The target is bacterial ferritin.

Target sequence: MFAKKMETALVHQIYEEMYSFYLYLAMAEYGTSEGMPGLRHWMQNQAMEELSHAIKFMNYIAEKGGKAELKALQAPPKSWKSAKNVFEEVLKHEQHITSCINNLVDVAISVKDHATVNFLNWFVAEQVEEEAAAQAVIDMVKLTGSAPGGMFMVDRELAARPAALNPLNPTPAA

Starting binder sequence: GRRRRLSAAERAELQEQQAESLAEFIQELLDMQENGASFDEIFQFMQAFLEEMQEMEDEAEEQ

The predicted pose of the binder on its target:
Amino acid sequence: MFAKKMETALVHQIYEEMYSFYLYLAMAEYGTSEGMPGLRHWMQNQAMEELSHAIKFMNYIAEKGGKAELKALQAPPKSWKSAKNVFEEVLKHEQHITSCINNLVDVAISVKDHATVNFLNWFVAEQVEEEAAAQAVIDMVKLTGSAPGGMFMVDRELAARPAALNPLNPTPAA
Amino acid sequence: GRRRRLSAAERAELQEQQAESLAEFIQELLDMQENGASFDEIFQFMQAFLEEMQEMEDEAEEQ
Repeated sequence: MFAKKMETALVHQIYEEMYSFYLYLAMAEYGTSEGMPGLRHWMQNQAMEELSHAIKFMNYIAEKGGKAELKALQAPPKSWKSAKNVFEEVLKHEQHITSCINNLVDVAISVKDHATVNFLNWFVAEQVEEEAAAQAVIDMVKLTGSAPGGMFMVDRELAARPAALNPLNPTPAA
Repeated sequence: GRRRRLSAAERAELQEQQAESLAEFIQELLDMQENGASFDEIFQFMQAFLEEMQEMEDEAEEQ
């Protein structure tokens, strides 16, 4: 069983992760509309990962006897200024999620919820990788400058992202 | 032309419908995984969900 403020904060994080999923799906559609199949692929995989994050929170809350609630998601932006701007917004968003995760850890510590601190450590490490991945793409775009074909090469690199094989990791209960 | 701003009550009703659709989407996705759906099938379902949510918003604004 959770302290009330711990449960409330974890339930809110479901919303944050589901919005991330929604945002990255919208960015995948931007990739389609701009003729960037690599950007679409990258974002599709990211959206799948964010959905898996939301499900991990829902499963943990249920395992601890809490009640996970789903709320309507705000509509994501419909367009971006450029592919570079898309990844700048990804980094900004992931920095927001990092701040949310850090706050969850602080709440868990304040109520001495050691099980939740342990659960959250996975997300703390994940956010380091999420921010680094976004920054790496931004740096790649900067490296191309205004070179002809530069964004085509960036898109080829984005297409090389390994597809998530089992992103939701469902192991049936015995 | 026909689009309009939603009232607070109309926005609340749309948000309730969207939350219900989201709950159904999550449950169906979990069922698909349990039944061995492929990555491509799951991904196509996720994209269809985004389109559904956009259509719900668009239809509400057209009324």

All structures and all gains or losses in binding described here come from computation, and none has been checked by experiment.

What does F43Q, in the binder's second helix, do to the starting design?

Prediction: It ranks worse. The swap trades an aromatic ring for a polar amide, but neither version settles into a reliable position on the target, so contacts cannot explain the drop. The starting design remains the current lead.

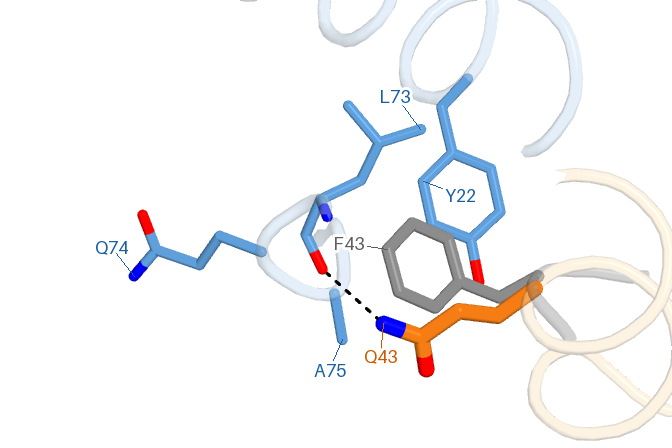
F43Q overlaid near target Y22, L73, Q74 and A75, with the old side chain gray, the new one orange and target residues blue. Throughout, dashed lines are the polar contacts of just the one model drawn; the text goes by what most predictions agree on, which may be fewer bonds.

How does L22Q, in the binder's first helix, compare?

Prediction: This also ranks worse and is dropped. Glutamine is close to leucine in size but far more polar. With no dependable pose before or after, the cause stays open.

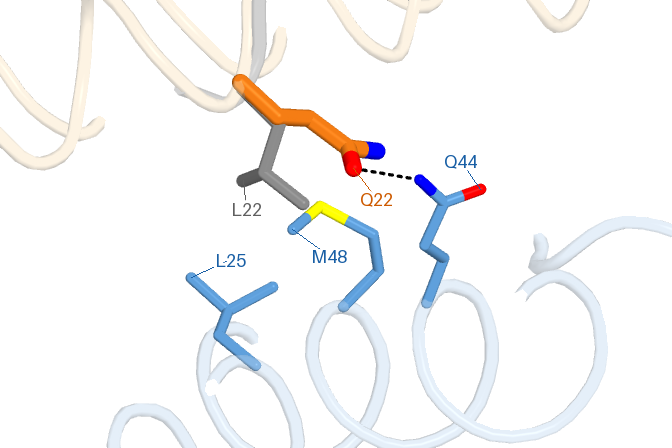
L22Q overlaid near target L25, Q44 and M48.

What about polar to nonpolar, with Q18M in the first helix?

Prediction: The ranking hardly moves. The variant does take up a defined pose, with binder M18 against target A72, but that brings no clear advantage, and the swap is not kept.

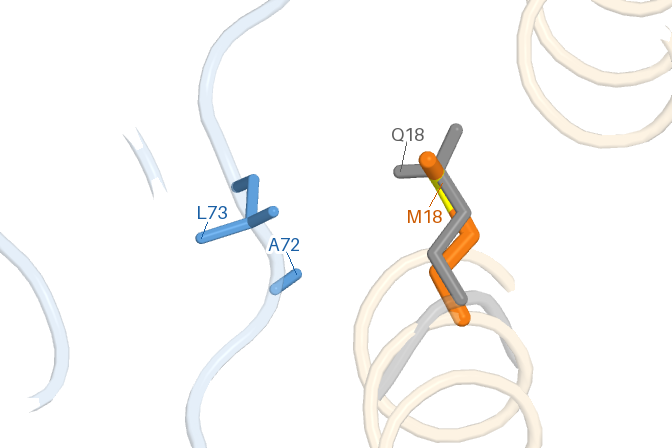
Q18M beside target A72 and L73.

What happens when the next residue gains a ring, through A19F?

Prediction: The design ranks worse. Phenylalanine needs much more room than alanine, but both poses are too uncertain to show whether crowding is responsible. A19 stays.

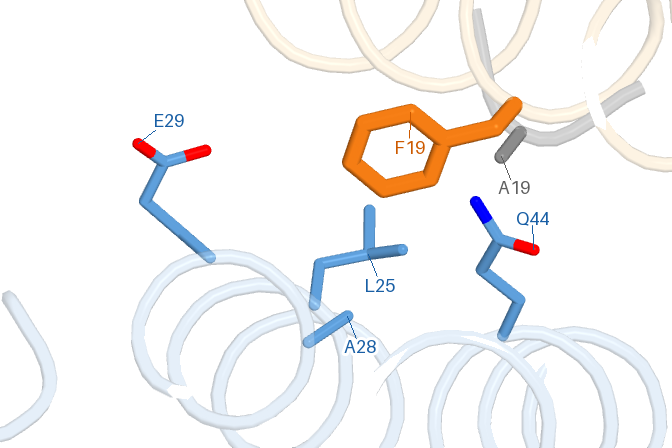
A19F overlaid near target L25, A28, E29 and Q44.

Where does M46Q, in the second helix, leave the design?

Prediction: Worse than the current lead, so M46 stays. A flexible, oily side chain becomes a polar one of similar length, again without a trustworthy pose to interpret.

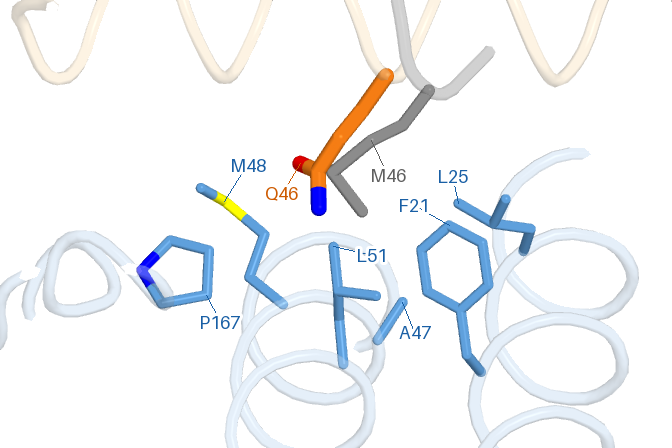
M46Q with target F21, L25, M48 and L51.

And a negative charge in the first helix, from L29E?

Prediction: It ranks worse and is set aside. A carboxylate is costly to bury, although with neither binder reliably placed we cannot tell whether it is buried here.

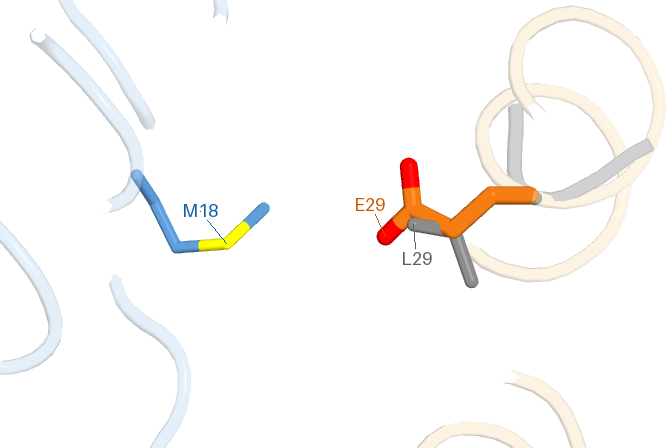
L29E overlaid near target M18.

What comes of L50M, in the second helix?

Prediction: The design ranks better. Where the starting binder has no clear placement, this one docks with M50 against target Y22, L25 and A26. Methionine is as nonpolar as one needs for such a patch, and its longer, unbranched chain probably follows the surface more easily than leucine. This becomes the current lead.

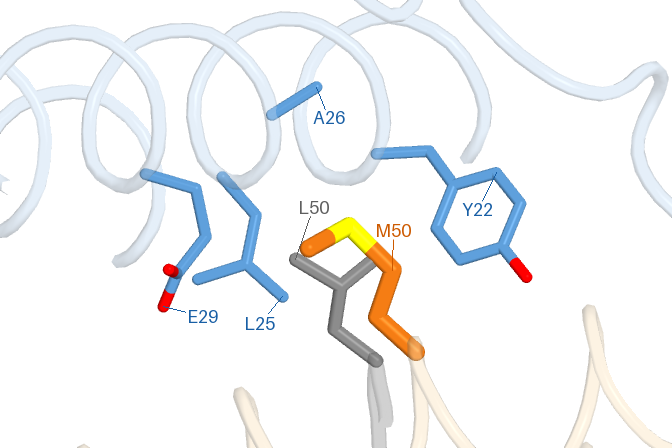
L50M with target Y22, L25, A26 and E29.

How does F39M, near the start of that helix, fare?

Prediction: It ranks better and is carried forward. Binder F39 touches target Q44 and M48, while M39 retains only M48. Nearby, binder F43 gains target M48 and binder Q33 reaches target N166, though binder F43 and Q47 both leave target L25. Removing the rigid ring may let the neighbours settle more comfortably.

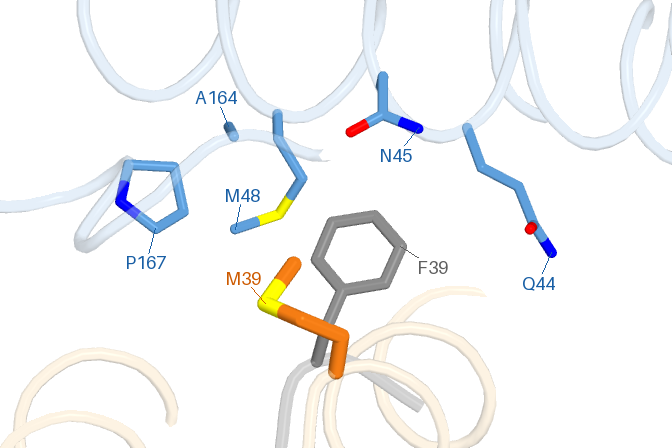
F39M with target Q44, N45, M48 and P167.

What does L22Q do on this background?

Prediction: It ranks far worse and is discarded. Binder L22 sits among target M18, L70 and L73, and with glutamine the pose becomes unreliable. At this step, the design seems to depend on that hydrophobic packing, with too little elsewhere to hold a polar replacement in place.

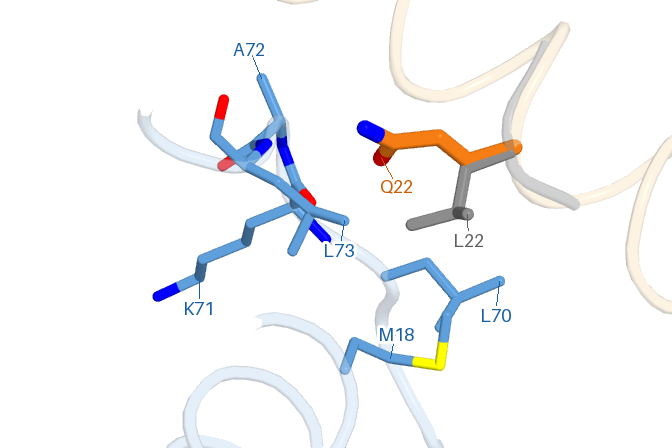
L22Q overlaid with target M18, L70, K71, A72 and L73.

What difference does one hydroxyl make, in F43Y?

Prediction: A large one, with the design ranking far worse. Binder F43 lies against target Q44, N45 and M48. Tyrosine loses N45 and the binder shifts, taking its I26 off target L51 and I55 and its Q33 off target N166. The hydroxyl apparently does not fit the original arrangement, so F43 stays.

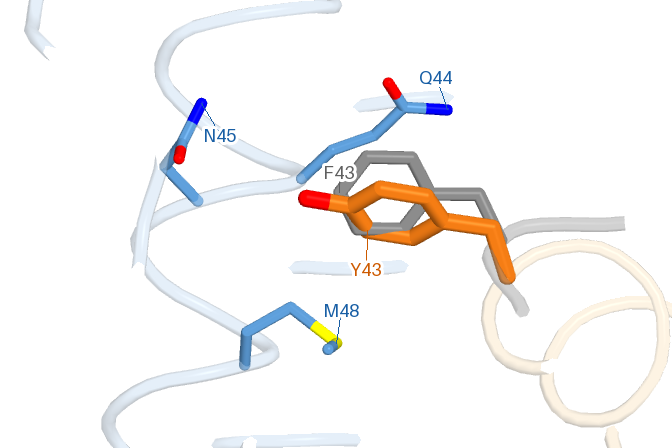
F43Y with target Q44, N45 and M48.

What about E57N, toward the end of the second helix?

Prediction: This ranks better and becomes the current lead. Binder E57 has no lasting partner, whereas N57 hydrogen bonds to target Y22 and rests on target A75. Binder M53 also picks up target L73. A shorter, neutral amide can both donate and accept hydrogen bonds, which plausibly suits this partly nonpolar edge better than a charge.

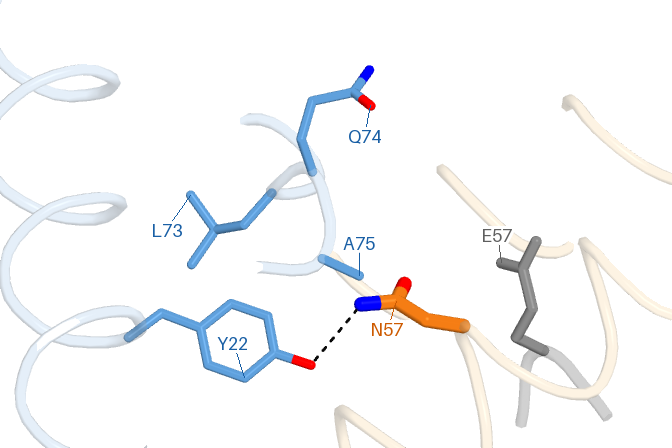
E57N with target Y22, L73, Q74 and A75.

With N57 in place, how does F43Y behave?

Prediction: Once more it ranks far worse and is rejected. The phenylalanine's packing against target Q44, N45 and M48 gives way to no credible pose at all. The same result on two backgrounds suggests little tolerance for a polar tip on this ring.

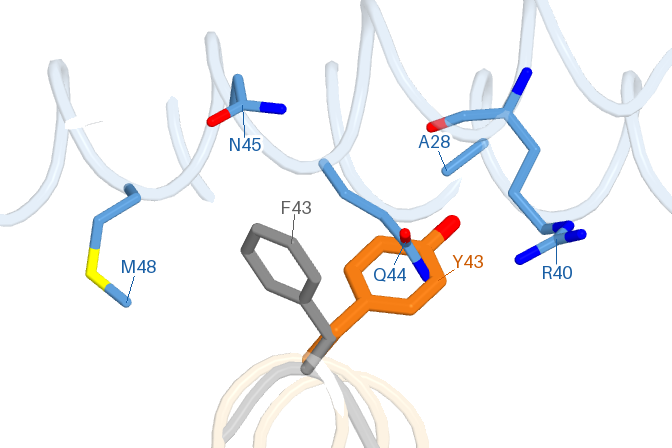
F43Y overlaid with target R40, Q44, N45 and M48.

What follows when A19Y and F25M enter the first helix together?

Prediction: The pair ranks far worse, and neither is kept. In the current lead, binder A19 touches target K71 and binder F25 meets target F21, while the variant cannot be placed reliably. Tyrosine may crowd the target loop, or methionine may be a poor substitute for ring-to-ring packing. This step cannot separate the two.

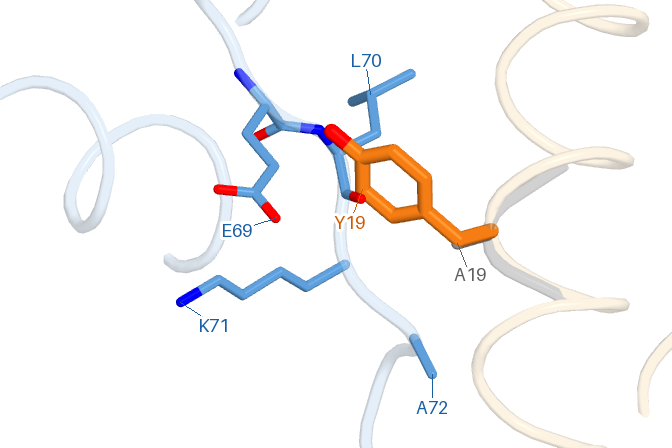
A19Y overlaid with target E69, L70, K71 and A72.

How does the design respond to A12E, early in the first helix?

Prediction: It ranks about the same. Neither side chain holds a contact with the target, so the new charge probably just faces solvent. The current lead keeps A12.

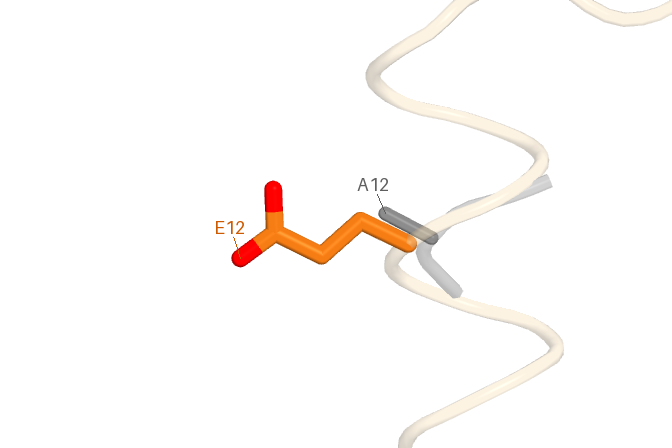
A12E, with no target residue close enough to be drawn.

What is the effect of shortening a first-helix side chain, with L29A?

Prediction: The shorter version ranks better and is adopted. Binder L29 presses on target L168, while A29 only grazes target L51 and L168. However, binder F25 now reaches target L51, and binder L30 reaches target I55. The likely lesson is that removing bulk can let neighbouring residues close onto a hydrophobic surface.

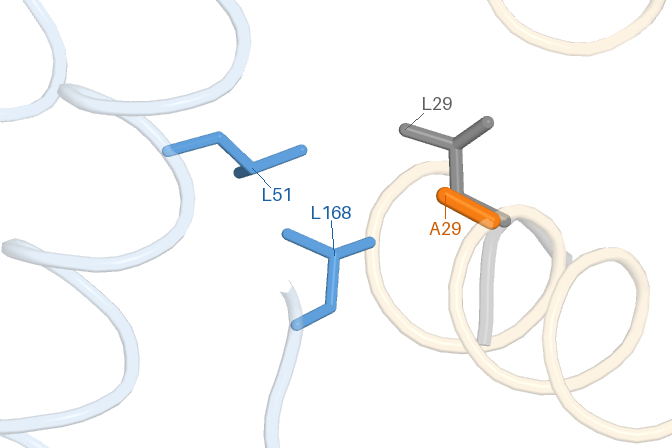
L29A with target L51 and L168.

What happens with L22Q in the first helix and Q54D in the second?

Prediction: Together they rank better, and both join the current lead. Binder L22 by now touches only target L73. Q22 keeps that contact, adds target M18 and hydrogen bonds to the backbone of target K71. Binder D54 preserves Q54's backbone hydrogen bond to target Y22, and adds packing and further hydrogen bonding with that tyrosine. Elsewhere, binder A19 gains target L70 and binder F49 gains target F21, while binder I26 loses target L51.

Alone, L22Q ranks worse on earlier backgrounds. D54 may compensate for it, or the intervening swaps may position the amide where it can find a partner. Neither swap can be credited separately.

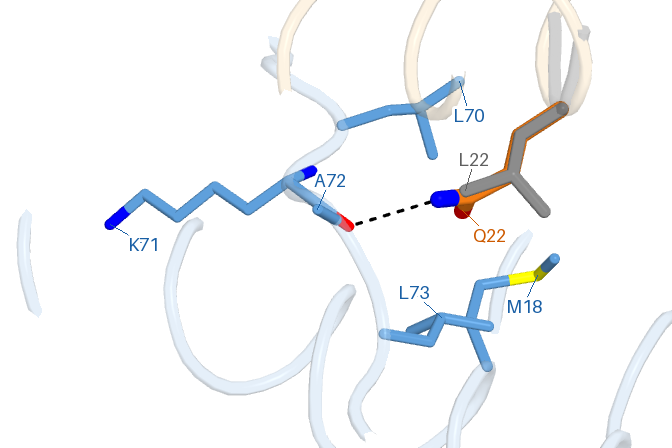
L22Q with target M18, L70, K71, A72 and L73.

How do A19E and N57I, one on each helix, perform together?

Prediction: They rank far worse and are dropped, with no reliable pose remaining. Binder A19 fits against target L70, where glutamate would bring bulk and charge. Binder N57 rests on target A75 and hydrogen bonds to target Y22 and the backbone of target L73, bonds an isoleucine side chain cannot make. Either swap could account for the loss.

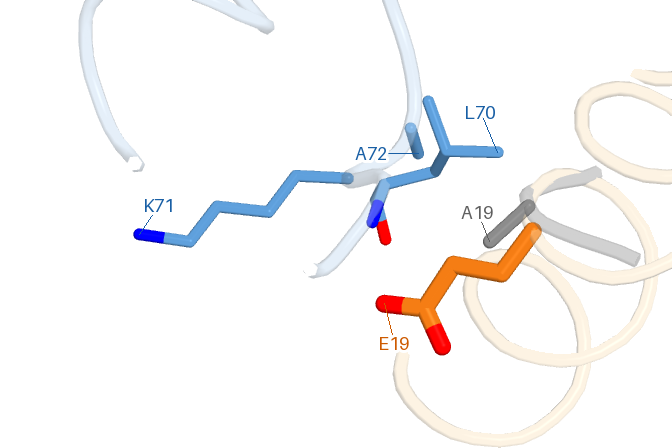
A19E overlaid with target L70, K71 and A72.

What does L30Q, late in the first helix, bring?

Prediction: A far worse ranking, so L30 stays. This leucine packs against target I55 and L168, and the glutamine variant has no well-defined pose. Those hydrocarbon side chains offer an amide no hydrogen bonds, which probably explains the preference for leucine.

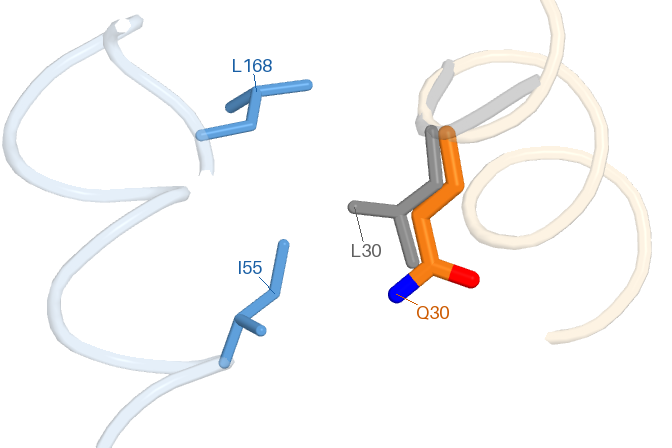
L30Q overlaid with target I55 and L168.

What does Q18M do to the current lead?

Prediction: The ranking is essentially unchanged, and Q18 is retained. Both side chains lie against target A72, but methionine gives up the hydrogen bond to the backbone of target L73, and binder A19 loses target L70. The contacts do not explain why these losses cost so little.

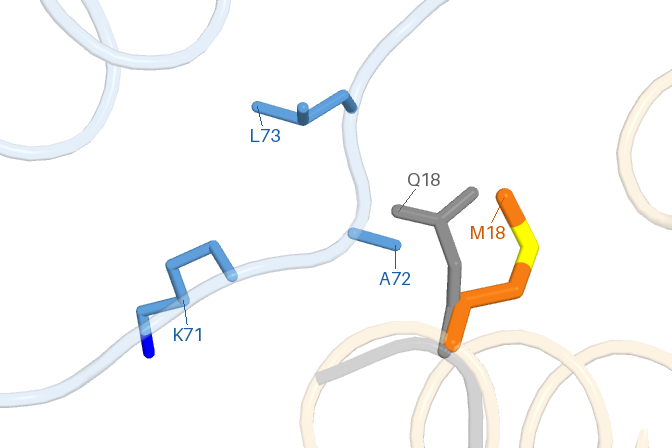
Q18M with target K71, A72 and L73.

The best design overall carries L22Q, L29A, F39M, L50M, Q54D and E57N. It ranks far better than the start, and its interface is predicted with confidence.

Final binder sequence: GRRRRLSAAERAELQEQQAESQAEFIQEALDMQENGASMDEIFQFMQAFMEEMDEMNDEAEEQ

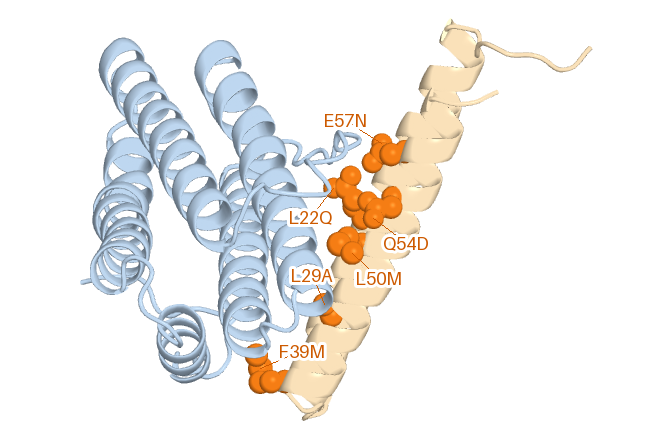
The whole final complex, with the target pale blue, the binder pale orange and side chains that differ from the start as orange spheres.

So what does this ferritin want from a binder? The predictions favor a hydrophobic centre built from both helices. Binder F25, M46 and F49 gather around target F21, binder I26 covers target M18, I55, M58 and L70, and binder L30 meets target I55 and L168. A flexible methionine at binder position 50 suits target Y22, L25 and A26, and phenylalanine at 43 suits target Q44, N45 and M48. Less bulk is favored at binder positions 29 and 39, where alanine and methionine seem to leave their neighbours room.

At the rim, the predictions favor polar side chains with definite partners. Binder D54 and N57 engage target Y22, while binder Q22 and N57 reach the target backbone at K71 and L73. Q22 is supported only in the later design, alongside D54. Binder Q47 with target E29, and the salt bridge from binder D58 to target K78, add to the modelled interface, though no swap tests them. Binder positions 12 and 18 tolerate the swaps tried.

The predictions argue against tyrosine or glutamine at binder position 43 and glutamine at 30. More tentatively, because the evidence comes from uncertain poses or paired swaps, they favor keeping position 19 small, 46 nonpolar, 29 uncharged and 57 able to hydrogen bond.